A protein surface that mixes greasy side chains with charged ones poses a double problem: a binder has to cover the former without stranding the latter away from water or a partner. Here that surface belonged to an antibiotic biosynthesis monooxygenase from Leptospira. All structures and outcomes below were predicted by computation, and none was measured in an assay.

Target sequence: MSSLVKISVFEQHFIERNCHTRQGMEYLFNKGKENEKEMNSMEIAIVKLKAGVSDEIFLKEAKSVQIFLQNSPGYVSRKLFKSENGYWVDMVEWSSQENAFKAFENFSKDSANHKFEELLDVSSMQMYHSSEFWKFE

Starting binder: MSRMKVEGAKSYLRSQFIKFLRYLDYLPSPEEIEELYRDFLRENREKYARIGVDEEDLKEVLEENKREVERRAREVAR

Structure prediction before any mutation:
């Protein structure tokens, strides 16, 4: 097992419930034929700030969050964009979705990161976890 | 409980289900989806509750994922 394929939590659950059925055995067989490295994942948050929050204040707290992110296992990179329609786009690349989720769990435990969260109009938020499908050079 | 945490967890679970569908060679039936989710919710309730995601949040993700499977089934039927 030198190359582990990270499977989704739903795949793991399905296997555990169906490992002795024909559907479960066919799934395991087909999964065993895949020997692909897990691709990088992009965590994308698209959000407005609460009324009255300046770009300067938001950037200050975003930089504070950066310290937490860059020390989290699997962190690759981050870019912060401000669109012309006033939305902010915070894009964080991780080596896997699992590492992104583990960082997310630890993020919520860190009270210092709460200041960042308090600046957001969360009702406007859209979040995505997207796996790299193809990389153009 | 922070809504950012709930949105993040929902986004993660949506993406995990999409991964599952890509590796599954067939579209699961509505009954298979319901069975999977009922058992998943029962066994994982405490794990997600520790980060602030309750059963209603998980059911919301379930409904979103069922809608995605229905959409794909309609595309295949064309």
């Amino acid at each position: 097992m030198s190359s582990l394929v990270k499977i989704s939590v739903f795949e793991q659950h399905f296997i555990e419930r169906n490992c002795h059925t024909r559907q479960g055995m066919e799934y395991l067989f087909n999964k065993g034929k895949e020997n692909e490295k897990e691709m990088n994942s992009m965590e994308i948050a698209i959000v407005k700030l609460k009324a009255g929050v300046s770009d300067e204040i938001f950037l200050k707290e975003a930089k504070s969050v950066q310290i937490f992110l860059q020390n989290s296992p699997g962190y690759v990179s981050r870019k912060l964009f401000k669109s012309e329609n006033g939305y902010w786009v915070d894009m964080v690349e991780w080596s896997s979705q699992e590492n992104a989720f583990k960082a997310f769990e630890n993020f919520s435990k860190d009270s210092a990161n709460h200041k960042f969260e308090e600046l957001l109009d969360v009702s406007s938020m859209q979040m995505y976890h997207s796996s790299e499908f193809w990389k153009f050079e | 409980m922070s809504r950012m945490k709930v949105e993040g967890a929902k986004s993660y679970l949506r993406s995990q289900f999409i991964k599952f569908l890509r590796y599954l060679d067939y579209l699961p039936s509505p009954e298979e989806i319901e069975e999977l989710y009922r058992d998943f919710l029962r066994e994982n309730r405490e794990k997600y509750a520790r980060i602030g995601v309750d059963e209603e949040d998980l059911k919301e993700v379930l409904e979103e994922n069922k809608r995605e499977v229905e959409r794909r089934a309609r595309e295949v039927a064309r």

The starting three-helix minibinder had no reliable pose on the target. It served as the first working design, and each step's swaps were kept only if they improved on the working design.

Step 1 placed R3W/S15Q/Q16A/F17M in the binder's first helix, where no contacts could yet be assigned. The variant ranked lower and still lacked a dependable pose.

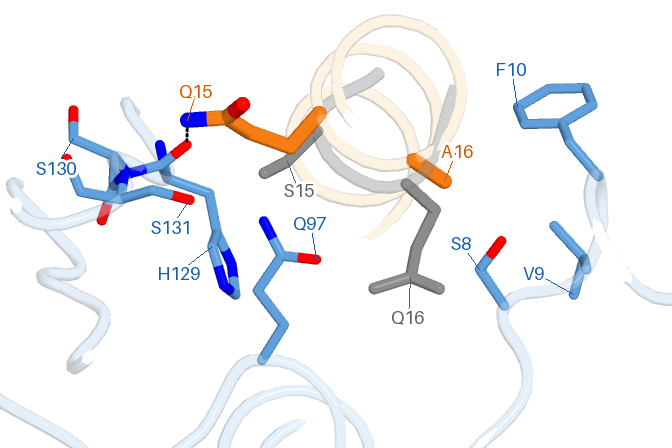
Q16A and S15Q near target Val9, Phe10, Gln97 and His129, with old side chains gray, new ones orange and target residues blue, as in all the close-ups. These views use one predicted model apiece and draw its polar contacts as dashes; the description keeps to bonds found in a majority of the models.

Step 2 tried A9V/S11G/Q16R/Y26L in the same helix, again at positions without known partners. It ranked lower, with no settled interface to explain why.

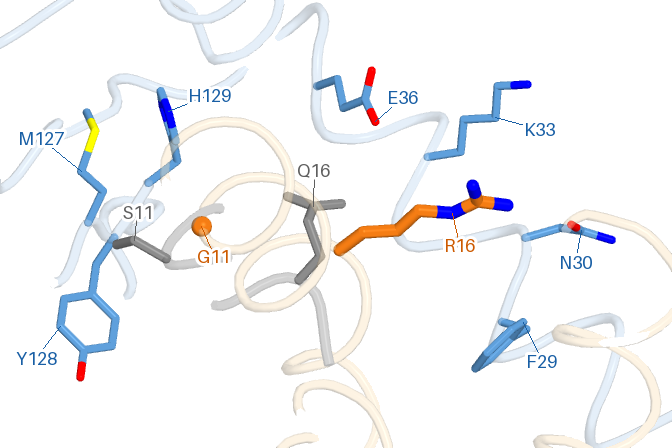
Q16R and S11G with target Phe29, Lys33, Met127 and His129.

Step 3, S11L/L24Y, enlarged two first-helix residues that had no assigned contacts. The result ranked lower, and the added bulk produced no convincing pose.

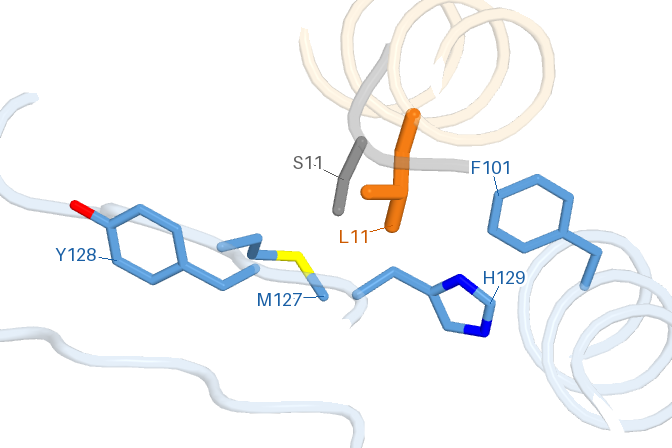
S11L with target Phe101, Met127, Tyr128 and His129.

In step 4, S15R/F20Y/E43K added positive charge and a hydroxyl across the first two helices, still without contacts to go by. This ranked lower, and the binder's placement stayed uncertain.

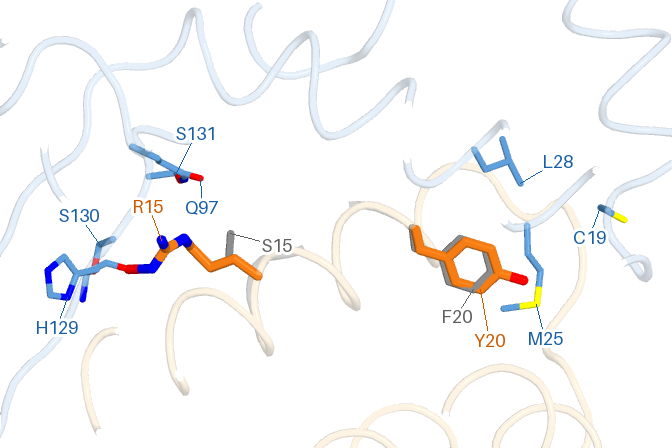
F20Y and S15R with target Met25, Leu28, Gln97 and His129, the old binder overlaid on the new pose.

Step 5 made G8W/A73M, in the first and third helices, where neither old residue had an assigned partner. It ranked higher and became the working design. A credible pose appeared, with binder Trp8 packed against target Glu43, Ala100, Phe101, Phe104, Met127 and His129 and hydrogen bonded to that glutamate. Binder Met73 made no lasting contact. The indole, a broad nonpolar ring with an NH donor, probably supplied an anchor, though the swaps were not tested separately.

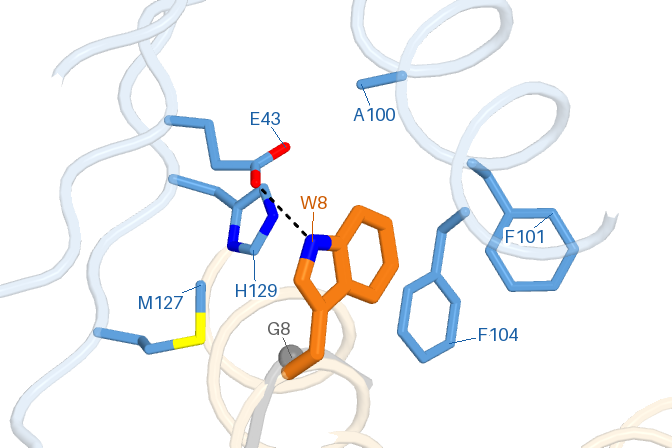
G8W with target Glu43, Phe101, Phe104, Met127 and His129.

Step 6, W8S/Q16T/D39L, replaced that tryptophan along with binder Gln16, which hydrogen bonded to target Ser8, Val9 and Gln97, and binder Asp39, which touched target His13 and formed a salt bridge with Arg17. The variant ranked far lower and lost its defined pose. Serine could hardly fill the indole's space, but the polar losses may also have mattered.

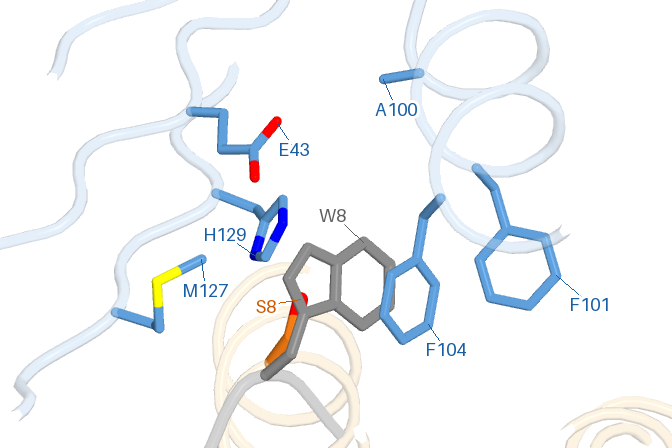
W8S with target Glu43, Phe101, Phe104 and Met127.

Step 7 was R3H/E7Q/Q16M. Binder Arg3 lay against target Val122, Glu7 grazed target Val122, Met125 and Met127, and Gln16 held its hydrogen bonds. The design ranked lower. Binder His3 and Gln7 made only glancing contact, while Met16 met target Phe29 in a shifted pose that took binder Phe17 and Phe20 off target Phe10. Losing the glutamine's amide may have let the helix slip.

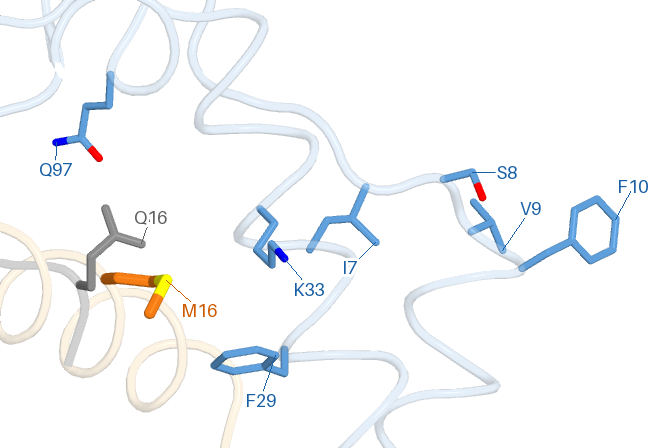
Q16M with target Ser8, Val9, Phe10, Phe29 and Gln97.

Step 8, F20N/L24E, altered binder Phe20, which packed against target Phe10, Glu11, Phe14 and Tyr27, and Leu24, which shared the last two. It ranked lower, with no reliable pose. An amide and a carboxylate were probably poor cover for this aromatic patch.

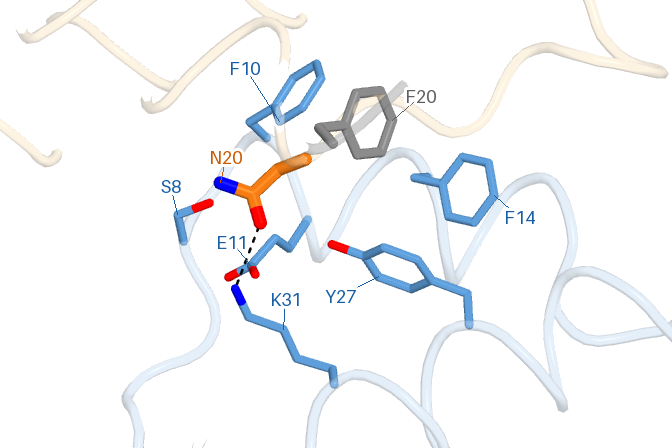
F20N with target Phe10, Glu11, Phe14 and Tyr27.

Step 9 combined I18A/Y26F/N44Q/I51L. Binder Ile18 and Asn44 had no steady partners, Tyr26 touched target Gln23, and Ile51 rested on target Phe104, Glu105 and Ser108. This set ranked far higher and was carried forward. The pose moved, putting binder Phe26 on target Phe14 and Tyr27, and Leu51 on target Phe101, Phe104 and Glu105, while Ala18 and Gln44 stayed clear. Binder Lys47 gained a salt bridge to target Glu98. Better coverage of both aromatic patches was a plausible cause, though no single swap could be credited.

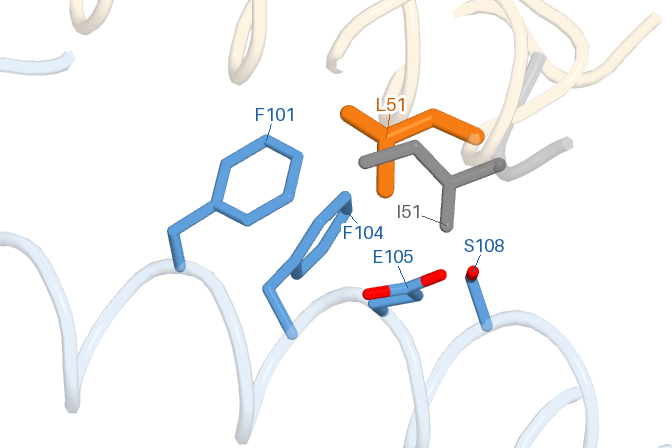
I51L with target Phe101, Phe104, Glu105 and Ser108.

Step 10 introduced F20I/Y23K/E32D/D39A. Binder Phe20 touched target Phe10; Tyr23 covered target Phe10, Phe14 and Tyr27 and hydrogen bonded to Glu11; Asp39 touched target Phe10 and hydrogen bonded to His13; Glu32 had no partner. The outcome ranked far lower. The binder shifted, and the new residues landed around target Met25, Phe29, Gly32 and Lys33. Removing rings and hydrogen bonds together probably released it from the Phe10 patch.

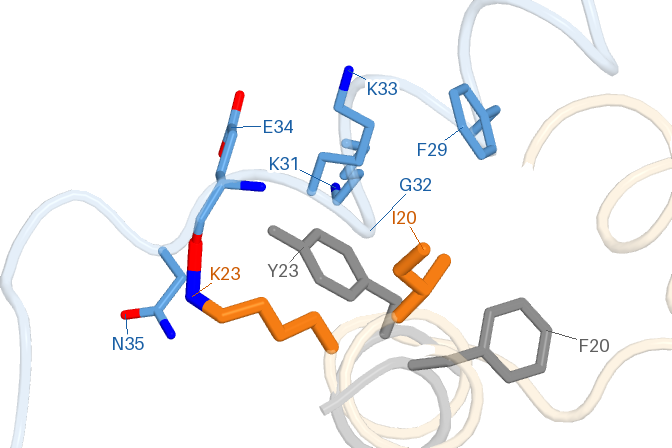
Y23K and F20I with target Phe29, Gly32 and Lys33, the old binder overlaid on the new pose.

Step 11, A9S/K66E/E70R, changed one first-helix and two third-helix residues, none in steady contact with the target. It ranked higher and became the working design. The new residues made no steady contact either, although binder Tyr12 gained a backbone hydrogen bond to target His129 and binder Ser2 lost its bond to target Glu117. The contacts offered no clear explanation.

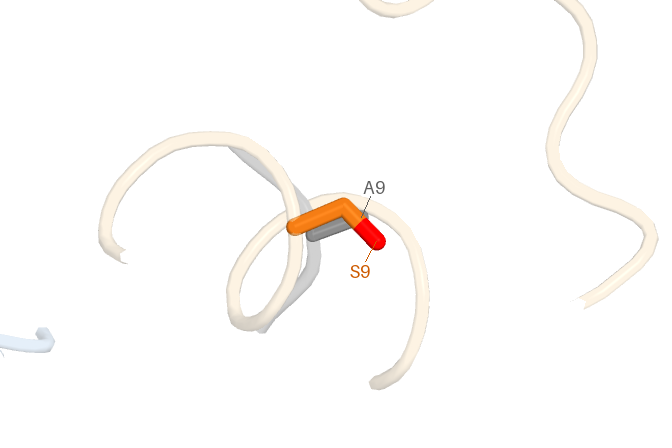
A9S, with no target residue close enough to draw.

Step 12 tested R3E/M4R/K47R/L51V. Binder Arg3 touched target Val122, Met4 lay on target Phe107, Glu117 and Met125, Lys47 paired with target Glu98, and Leu51 sat by target Phe101 and Phe104. The ranking was essentially unchanged, so the working design stayed. Every replacement kept those partners, and binder Arg4 added a salt bridge to target Glu117. Exposed salt bridges often gain little over solvation, which may have applied here.

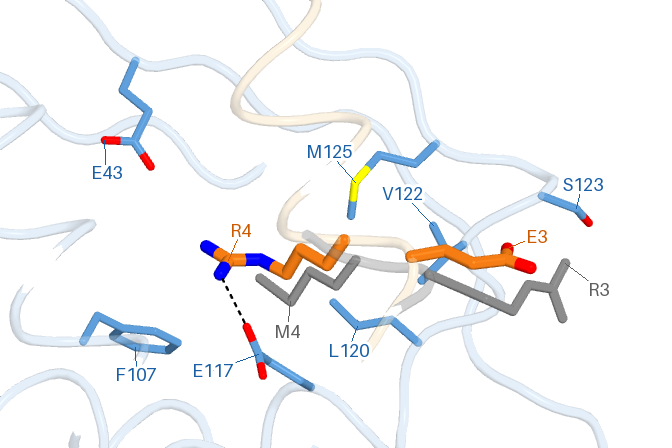
M4R and R3E with target Phe107, Glu117, Val122 and Met125.

Step 13, Y23H/L51I, concerned binder Tyr23, on the Phe10 patch and now hydrogen bonded to target Glu11 and Tyr27, and Leu51, on target Phe101, Phe104 and Glu105. It ranked about level and was not kept. Binder Ile51 retained those partners, but the pose shifted and His23 moved to target Phe29, Gly32, Lys33 and Glu36. New contacts there may have offset those lost at target Phe10 and Phe14.

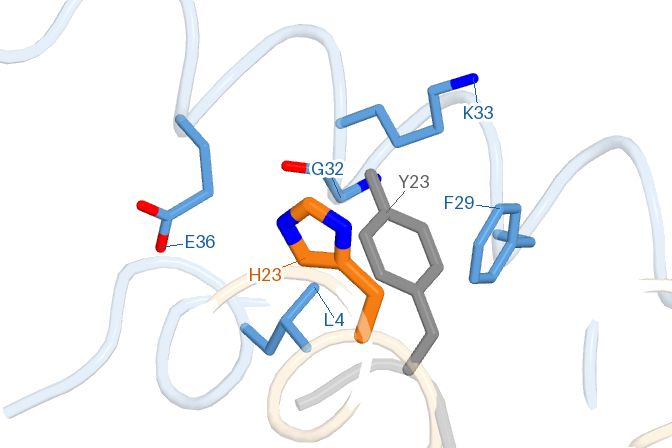
Y23H with target Phe29, Gly32, Lys33 and Glu36, the old binder overlaid on the new pose.

In step 14, E43A/L51K replaced that same leucine and binder Glu43, which touched target Ser8 and hydrogen bonded to the backbone of Val9. The pair ranked far lower. Binder Ala43 made no steady contact, Lys51 lost target Phe104, and binder Tyr12 lost its bonds to target Gln97 and His129. Either the missing carboxylate or a charge beside the aromatic rings could have been responsible.

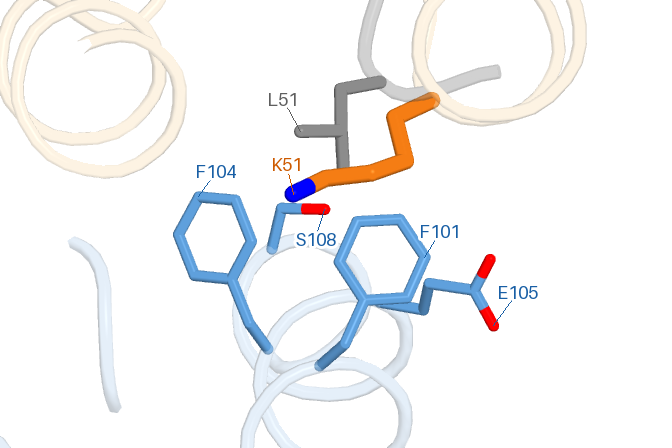
L51K with target Phe101, Phe104, Glu105 and Ser108.

Step 15 made M4V/K5R/S11E/F20V. Binder Met4 lay against target Phe107, Glu117 and Met125, Lys5 against target Phe104, and Phe20 against target Phe10; Ser11 touched target Met127 and Tyr128 and hydrogen bonded to His129. The variant ranked far lower, and no trustworthy pose remained. Valines have short reach and favor helices poorly, and glutamate may have crowded the serine's place, but these effects could not be separated.

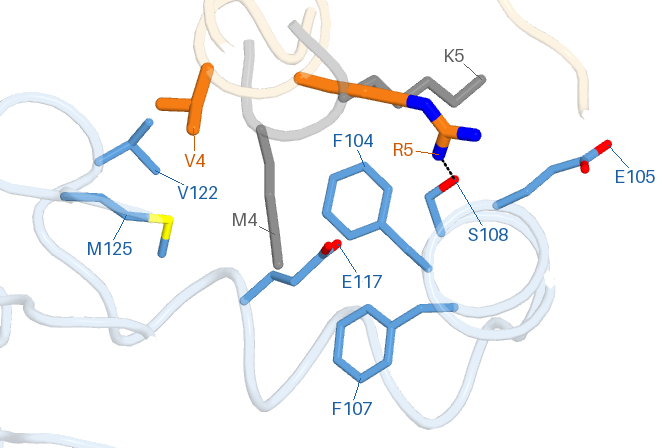
M4V and K5R with target Phe104, Phe107, Glu117 and Met125.

Step 16, S11M/E35H, changed that serine against the target strand and binder Glu35, which just brushed target Arg17. It ranked far lower. Binder Met11 packed against target Glu43, Met127, Tyr128 and His129 without the hydrogen bond, and His35 leaned on target Arg17. Binder Trp8 and Tyr12 both lost interactions with target His129, suggesting that the longer side chain disturbed a close fit.

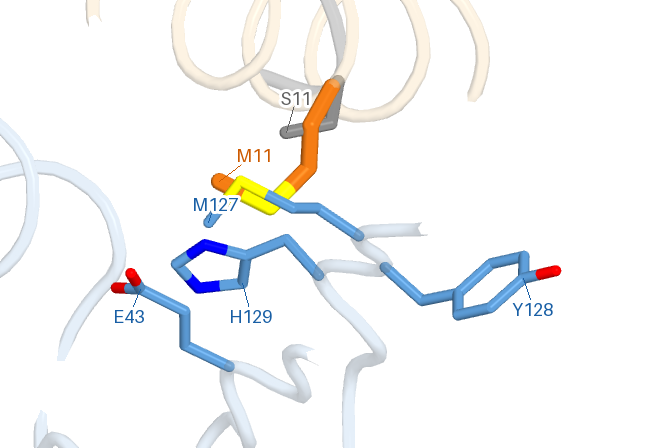
S11M with target Glu43, Met127, Tyr128 and His129.

Step 17 tried R3K/F20L, where the old residues touched target Val122 and Phe10, respectively. The ranking barely moved, and the swaps were set aside. Both contacts survived, so leucine apparently offered enough nonpolar surface at binder position 20. Binder Ser11 gained hydrogen bonds to the backbone of target Met127, Tyr128 and His129, without evident benefit.

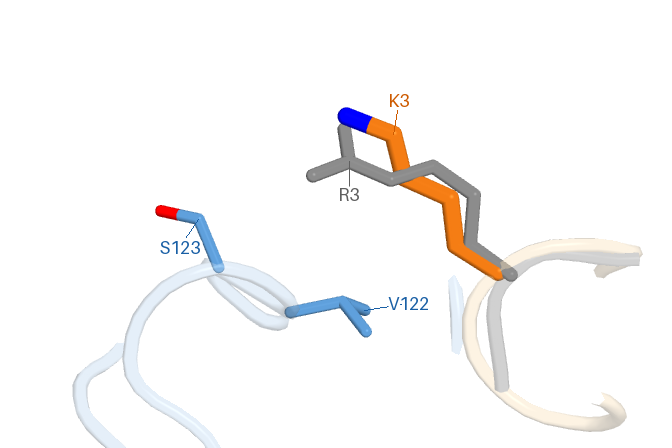
R3K with target Val122 and Ser123.

Step 18 was M4Y/W8F/R22K/E35Q. Binder Met4 and Trp8 occupied the region around target Phe107 and Phe104, Arg22 formed a salt bridge with target Glu34, and Glu35 grazed target Arg17. It ranked about the same and was not adopted. Binder Phe8 kept target Phe101, Phe104, Met127 and His129 but lost Glu43 and Ala100, while Tyr4 extended onto target Phe104 and Met127. Binder Lys22 and Gln35 had no steady partners. The added ring may have compensated for the smaller anchor.

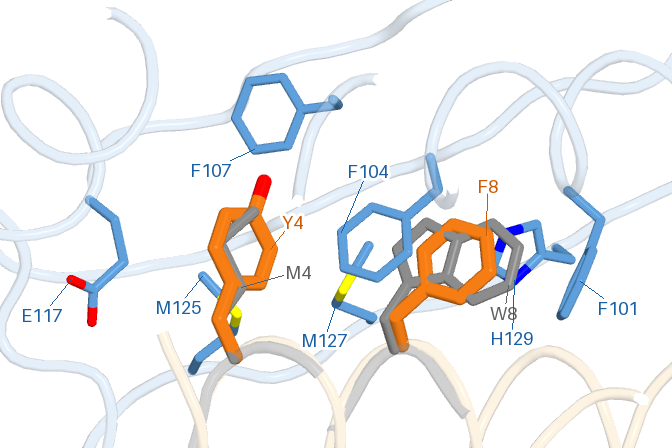
W8F and M4Y with target Phe101, Phe104, Phe107, Met125 and Met127.

The best design was therefore that of step 11, carrying G8W/A9S/I18A/Y26F/N44Q/I51L/K66E/E70R/A73M. It ranked far higher than the start and had a confidently predicted interface.

Final binder: MSRMKVEWSKSYLRSQFAKFLRYLDFLPSPEEIEELYRDFLREQREKYARLGVDEEDLKEVLEENEREVRRRMREVAR

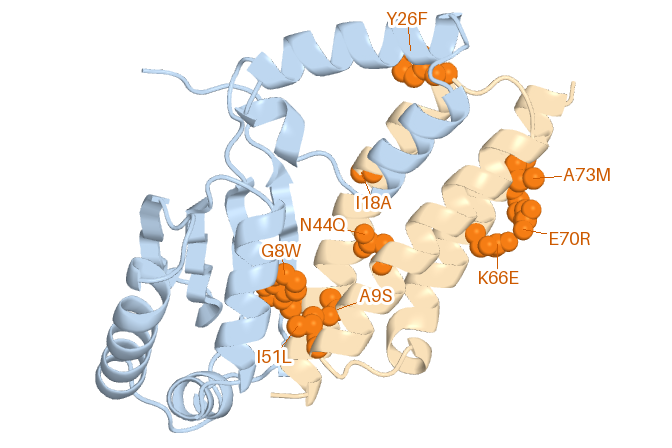
The final complex, with the target pale blue, the binder pale orange and side chains that differ from the start as orange spheres.

For this target, the predictions favored covering two aromatic patches. At target Phe101, Phe104 and Met127, they favored an aromatic residue at binder position 8 (tryptophan, or phenylalanine when accompanied by Tyr4), a long side chain at 4, and leucine, isoleucine or valine at 51. At target Phe10, Phe14 and Tyr27, the favored arrangement used binder Tyr23 and Phe26, with phenylalanine or leucine at 20.

Between the patches, the predictions favored a small Ser11 and the hydrogen bonding of Tyr12 near target His129, with binder Gln16 reaching target Gln97, Glu43 reaching the target's Val9 backbone, and Asp39 meeting target His13 and Arg17. A positive residue at binder 47 paired with target Glu98, while position 3 tolerated either charge. The changes to avoid, all inferred from combined swaps, were a small residue at 8, bulk or charge at 11, asparagine or a beta-branched residue at 20, lysine at 23 or 51, and removal of the polar groups at 16, 39 and 43.